Side-chain changes in a minibinder designed against RelE

The target is the RelE protein from Nitrosopumilaceae, or possibly one domain of it.

Target sequence: MKWTAIWSPRAQIELDKLPPEDIKRILKKTDDVEENPFLYLERLINSPFFKFRVGYYRIIVDVVNDKLMLHLLKVKKRSRVYD

Starting binder sequence: NEEETEEEREDREDSVEFIVEMAIEMLEAGEESIEEIVNRVAEKIRELLRNNPGFRKKIIEEFRELVKDHPKAREVIEKAIEKAMKKLKEEEAQ

Here is the predicted structure of the unmutated complex.
């Protein structure tokens, strides 16, 4: 079963503003998530959305199950260093 | 109870922000009617409210604050909140 990650236009703009090394790490992790989302996705607490983490970043995901699509909607830096 | 952990609060606040951004993105794309956008946004709002019964007033206030300076997004969010609350009350009455 093959999942496809799609960056929203706004999330792509956010991604493109990051340091090149961070962009590379995020894209590489996104490939891993496409291969096996259940290993990496965590549900946001009490929320219909999911996330995965890459270093300092959280990537917010809407899982579109009937299309096997991971809609990558937001890149956020963690609000605090430790969580 | 209205107590929550920092992670719970962060995820709740992110979810609110994310729903607003989805609404704005759909408006900017211009591919769906206002009613279609309201329906899709209301579904997400309903789920968020259902899962956070002790924070519904706060969640609604957060939505309103985020869209206060965006008239079109405010229209969508207010209509979506109304639809979500109506549907949620129907679900809870059964």
């Amino acid at each position: 079963m093959k999942w496809t990650a799609i960056w929203s236009p706004r999330a792509q703009i956010e991604l493109d503003k990051l340091p090149p090394e961070d962009i590379k790490r995020i894209l590489k992790k996104t490939d891993d998530v496409e291969e096996n989302p259940f290993l990496y996705l965590e549900r946001l607490i009490n929320s219909p959305f999911f996330k995965f983490r890459v270093g300092y970043y959280r990537i917010i995901v809407d899982v579109v199950n009937d299309k096997l699509m991971l809609h990558l909607l937001k890149v956020k830096k963690r609000s605090r260093v430790y969580d | 109870n209205e107590e929550e952990t920092e992670e719970e609060r962060e995820d709740r606040e992110d979810s609110v922000e994310f729903i607003v951004e989805m609404a704005i993105e759909m408006l900017e794309a211009g591919e769906e009617s206002i009613e279609e956008i309201v329906n899709r946004v209301a579904e997400k709002i309903r789920e968020l409210l259902r899962n956070n019964p002790g924070f519904r007033k706060k969640i609604i206030e957060e939505f309103r604050e985020l869209v206060k300076d965006h008239p079109k997004a405010r229209e969508v969010i207010e209509k979506a909140i109304e639809k979500a609350m109506k549907k949620l009350k129907e679900e809870e009455a059964q």

Every structure described here, and every gain, loss or lack of effect, is estimated by computation rather than measured.

(1) The first round makes the change E10Q in helix 1 of the binder, where E10 forms a salt bridge with target R58. The calculation is indifferent, and the starting design remains the current lead. Q10 only grazes target R58 and K76. The charge at this position seems dispensable, perhaps because binder D11 and D14 also pair with that arginine.

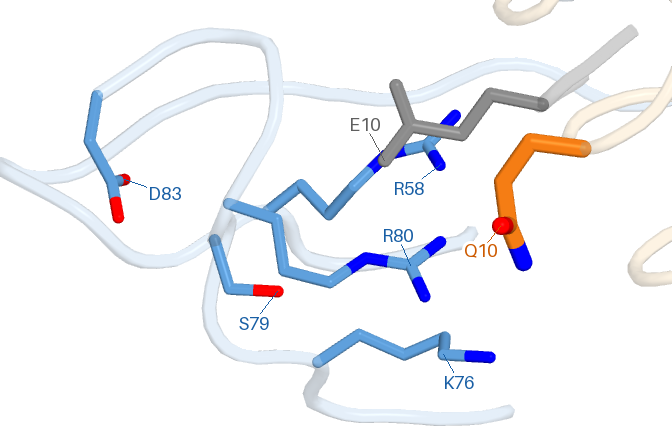
E10Q is shown with target R58, K76, S79, R80 and D83, with the old side chain in gray, the new one in orange and target residues in blue. In every panel, a dashed line is a polar contact in that particular model; some don't hold up in repeat predictions, and the text doesn't count them.

(2) E28V replaces a helix 1 glutamate that pairs with target R10. The effect is computed to be neutral, and the change is not kept. V28 finds no lasting partner, while binder E25 comes against target P9 and binder K44 leaves target F49. An exposed salt bridge competes with water, which may explain why this one is not missed.

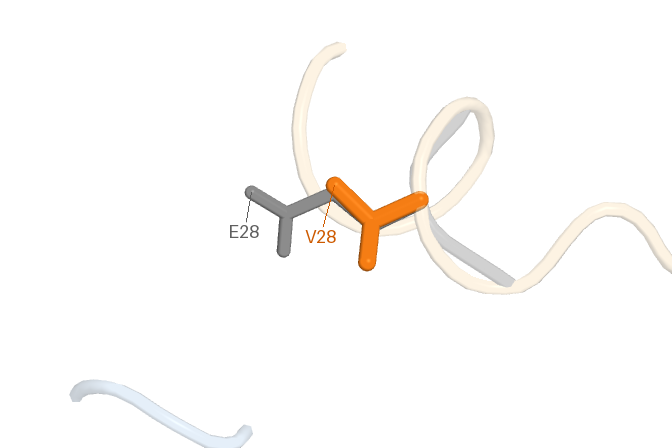
E28V is shown with the old binder laid onto the new pose, and no target residue is near enough to draw.

(3) N51Y alters helix 2, where the asparagine rests against target N46. The change is strongly favored by the calculation and gives the new current lead. Y51 lies along target N46, S47 and P48, and its broad ring plausibly covers more of this loop than a short amide can. Other contacts also shift, including loss of the salt bridge from binder E47 to target R43, so the gain in this background may not be purely local.

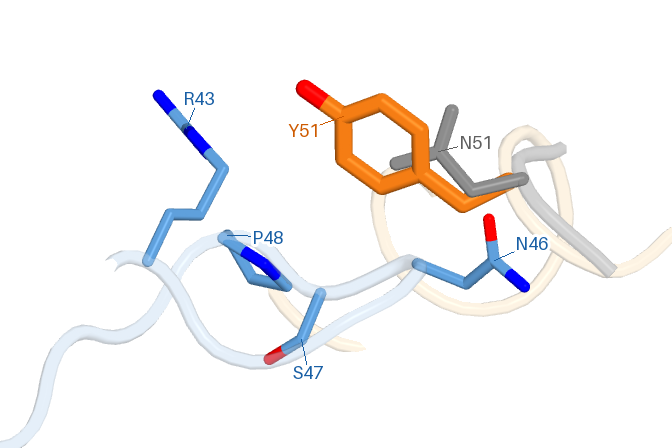
N51Y is shown with target R43, N46, S47 and P48.

(4) E47V changes a helix 2 residue that lies against target P48. It is computed to be unfavorable and is set aside. V47 still meets the proline, so the local contact does not explain the result. Farther away, binder D11 loses a salt bridge to target K51, and binder E21 replaces E17 at target K74. The cost may reflect this rearrangement, or valine's poor fit to a helix.

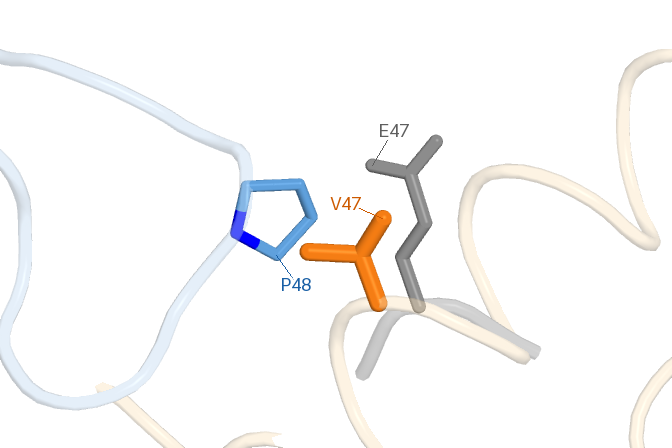
E47V is shown with target P48.

(5) E6D+E10T changes two glutamates in helix 1. E6 sits near the like charge of target D83, and E10 both leans on and pairs with target R58. The calculation disfavors the pair, leaving the current lead in place. D6 has no persistent contact, and T10 scarcely reaches R58. Since E10Q gave up that salt bridge harmlessly, the weaker helix preference of aspartate and threonine is a possible cause, although neither change can be blamed individually.

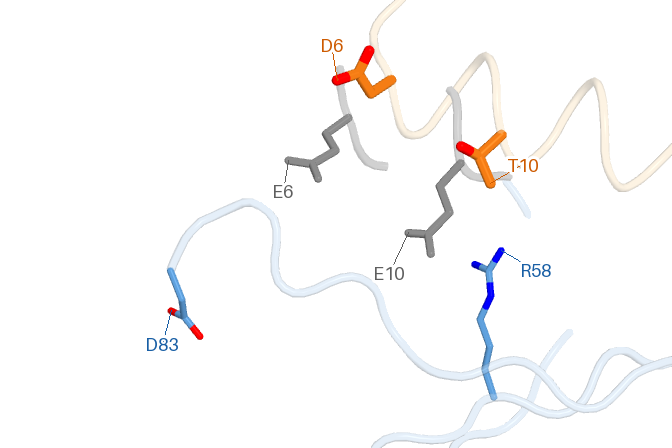
E6D+E10T is shown with target R58 and D83.

(6) F18A+E21A changes two more helix 1 positions. F18 contacts target F49, I60, D62 and L73, while E21 lies against target R10 and forms a salt bridge with it. This combination is computed to be favorable and becomes the current lead. A18 retains contact with F49, A21 just brushes L73, and binder M22 settles onto L73. Smaller, helix-friendly side chains may let the helix sit more comfortably on the target's strands, but the credit cannot be divided between them.

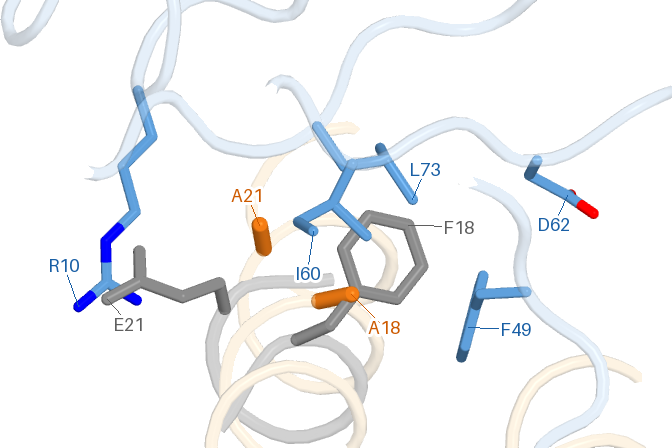
F18A+E21A is shown with target R10, F49, I60, D62 and L73.

(7) E25D shortens a helix 1 side chain that touches target S8 and P9 and hydrogen-bonds to target H71. The calculation favors it, and it is carried forward. D25 hydrogen-bonds to S8 and to the backbone of target R10, and rests against P9 and R10. These residues lie at the start of a target helix, where backbone NH groups commonly welcome a carboxylate. The shorter aspartate probably holds its charge at a better distance for this site.

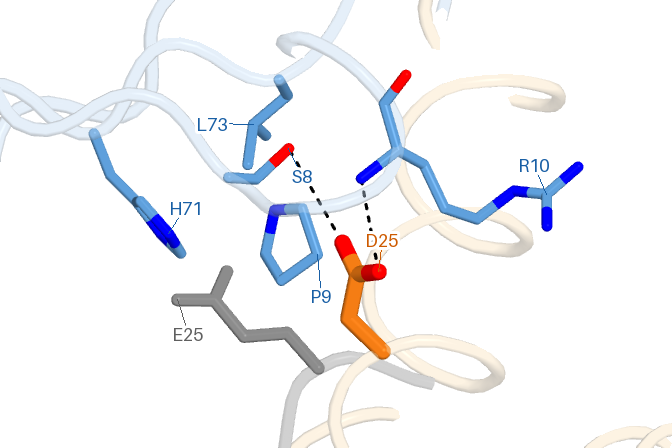
E25D is shown with target S8, P9, R10, H71 and L73.

(8) In I24M, the original helix 1 isoleucine lies against target R10. No appreciable difference is computed, so isoleucine stays. M24 makes the same contact, suggesting that either nonpolar side chain can accompany the arginine's hydrocarbon stem.

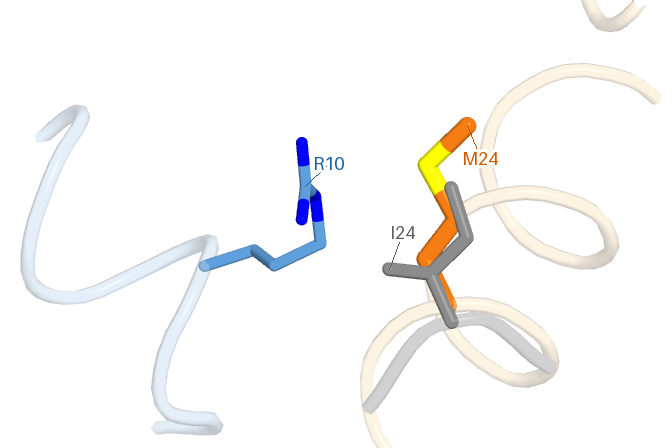
I24M is shown with target R10.

(9) E7W replaces a glutamate early in helix 1 that touches target I45 and pairs with target K51. The change is neither favored nor disfavored, and is dropped. W7 makes only glancing contact with target I45 and R78. The large ring apparently finds no pocket, and the lost salt bridge appears to matter little.

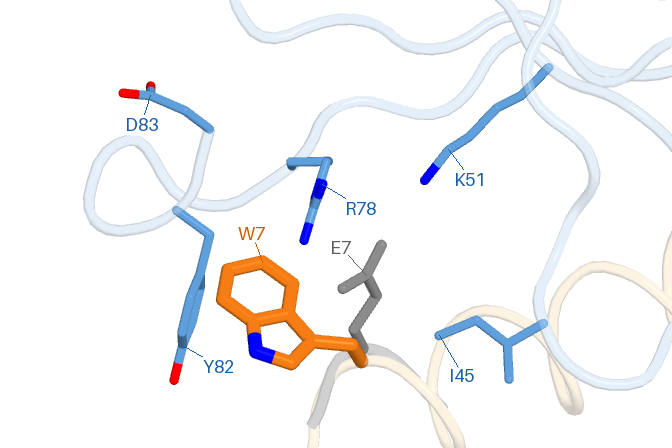
E7W is shown with target I45, K51, R78, Y82 and D83.

(10) E10L+A21L places two leucines in helix 1. Beforehand, E10 pairs with target R58, and A21 only skims target R10 and L73. The pair is computed to be neutral and is not adopted. L10 lightly touches target R58, R78 and Y82, while L21 meets target K74. Binder D14 gains a salt bridge to K74 as binder E17 loses one to target K76. The changes seem to exchange contacts without net benefit.

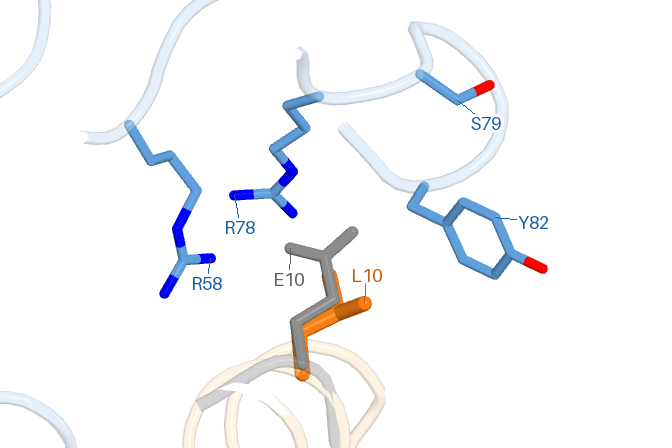
E10L is shown with target R58, R78, S79 and Y82.

(11) Y51N restores the original helix 2 residue. The tyrosine now hydrogen-bonds to target R43 and lies against it and target N46, S47 and P48. The calculation rates the reversal about level with the current lead, which keeps Y51. N51 touches only N46, but binder K44 regains target P48 and binder E47 pairs with R43 again. These contacts may compensate, although the starting design also had them. The tyrosine's large advantage in round 3 evidently depends on the rest of the binder.

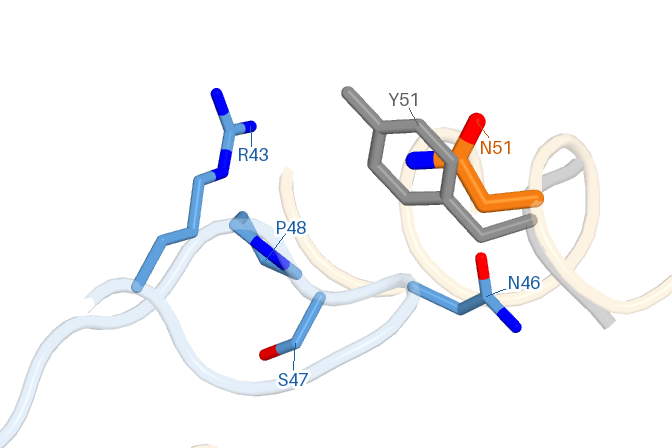
Y51N is shown with target R43, N46, S47 and P48.

(12) E8Y changes a helix 1 residue that rests on target I45. The computed outcome is essentially unchanged, and E8 is retained. Y8 keeps that contact and extends to target N46, but the added surface may be too exposed to contribute much.

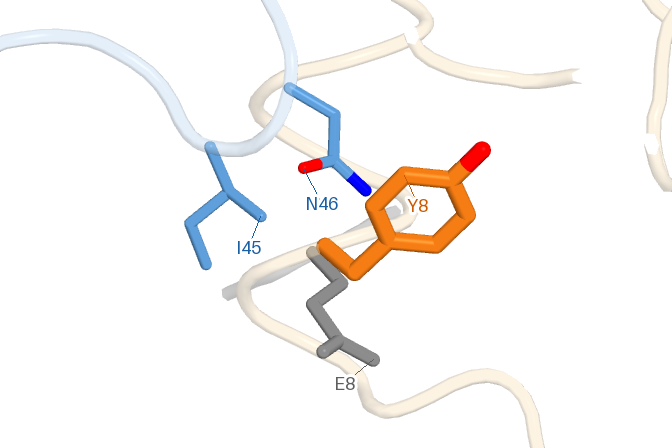
E8Y is shown with target I45 and N46.

(13) E47V is now made in a lead that also carries F18A+E21A+E25D, with binder E47 still against target P48. This time it is computed to be neutral, and it is not kept. V47 holds the contact, and binder K44 takes the place of Y51 at the proline. The contrast with round 4 suggests that the earlier penalty depended on the surrounding design.

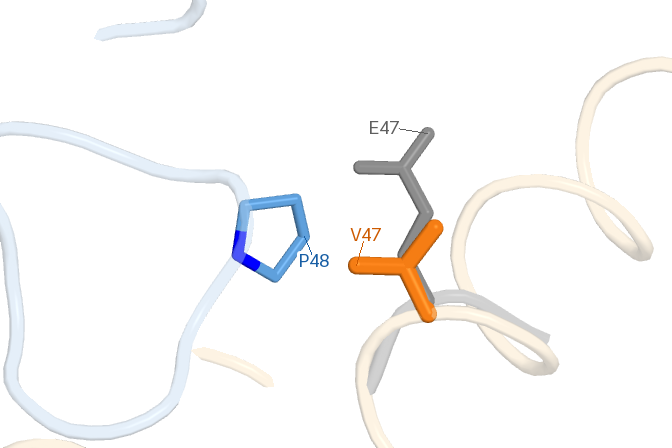
E47V is shown with target P48.

(14) E47V+Y51N combines the two helix 2 changes. E47 touches target P48, and Y51 spans target R43, N46, S47 and P48. The calculation shows no clear preference, so the current lead stands. V47 stays on P48, N51 reaches only N46, and binder K44 gains contact with P48. Valine cannot pair with R43, so the salt bridge recovered in round 11 is apparently not needed to offset the tyrosine's loss.

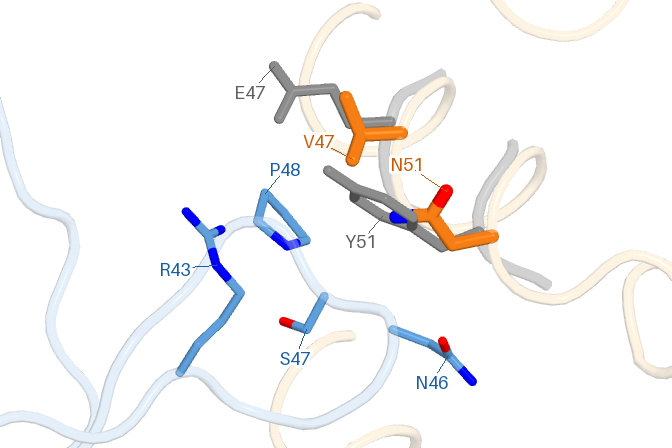
E47V+Y51N is shown with target R43, N46, S47 and P48.

(15) A18Q changes the helix 1 alanine that sits against target F49 and L73. It is strongly disfavored by the calculation and is discarded. Q18 keeps both contacts and adds target I60 and K74, but binder E17 loses its salt bridge to K74, and binder D14 no longer rests on target K76. The glutamine probably crowds the interface and buries a polar amide among nonpolar groups. Together with round 6, this suggests that a small side chain suits the site, even though larger ones touch more of the target.

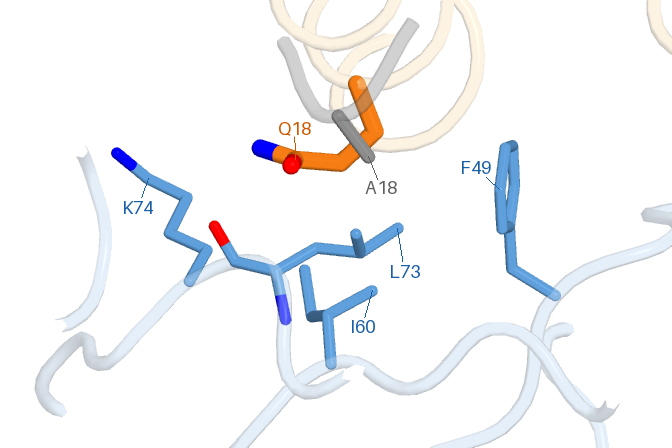
A18Q is shown with target F49, I60, L73 and K74.

(16) D69G changes a binder loop residue with no lasting target contact. Its computed effect is negligible, and D69 stays. G69 likewise stays clear of the target, consistent with a tolerant position outside the interface.

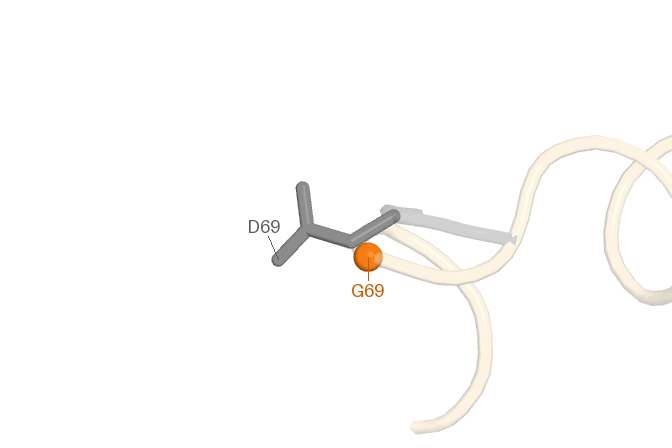
D69G is shown, with no target residue near enough to draw.

(17) E28G removes a helix 1 side chain that now only grazes target R10. The calculation again finds little difference, and the change is not adopted. G28 has no persistent contact. As with valine in round 2, the interface appears not to need this glutamate.

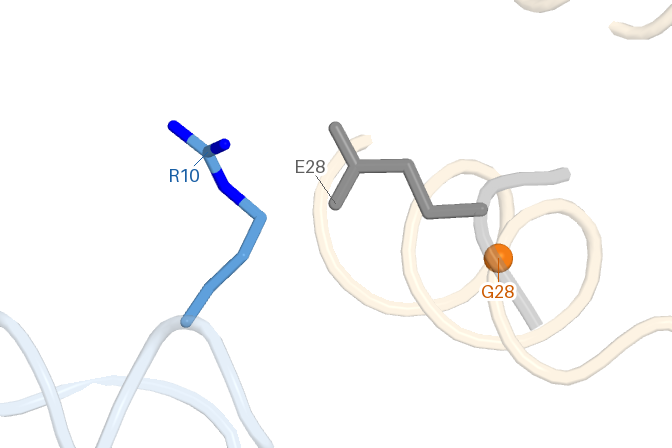
E28G is shown with target R10.

The best design overall is the lead from round 7, carrying F18A+E21A+E25D+N51Y. It is strongly favored over the starting design, and its interface is predicted with confidence.

Final binder sequence: NEEETEEEREDREDSVEAIVAMAIDMLEAGEESIEEIVNRVAEKIRELLRYNPGFRKKIIEEFRELVKDHPKAREVIEKAIEKAMKKLKEEEAQ

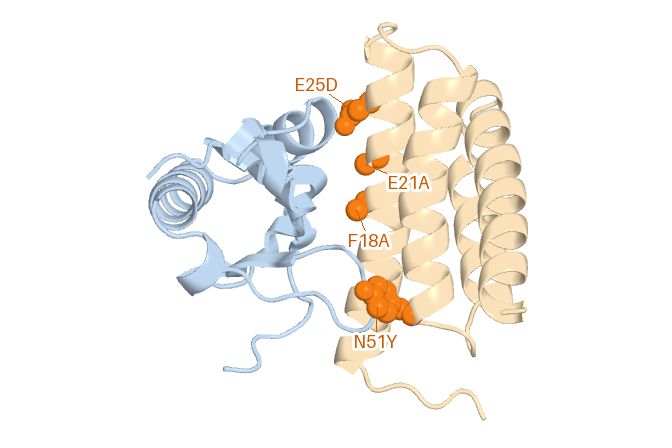
The final complex is shown with the target in pale blue, the binder in pale orange and the side chains that differ from the start as orange spheres.

Against this target, the predictions favor a helix that fits closely over the nonpolar patch around target F49 and L73. Binder position 18 does best with a small side chain, alanine, supported by nonpolar I19 and M22. Alanine also serves at position 21, although its separate contribution is unknown. At position 25, aspartate is preferred to glutamate for hydrogen bonding to target S8 and the backbone of R10.

Around this center, acidic binder residues D11, D14 and E17 meet target R58, K74 and K76, binder S15 hydrogen-bonds to target S47, and binder K44 pairs with target D62. These belong to the modelled interface, but none was changed to test its importance. In helix 2, tyrosine at position 51 covers the target loop from R43 to P48, with a large predicted benefit in the starting design and little once the other changes are present.

The predictions argue most clearly against glutamine at position 18, and presumably against similar bulky polar residues there. They also disfavor E6D+E10T and, in one background, E47V. Aromatic rings at positions 7 and 8 bring no computed gain, and the salt bridges from positions 7, 10 and 28 appear individually expendable.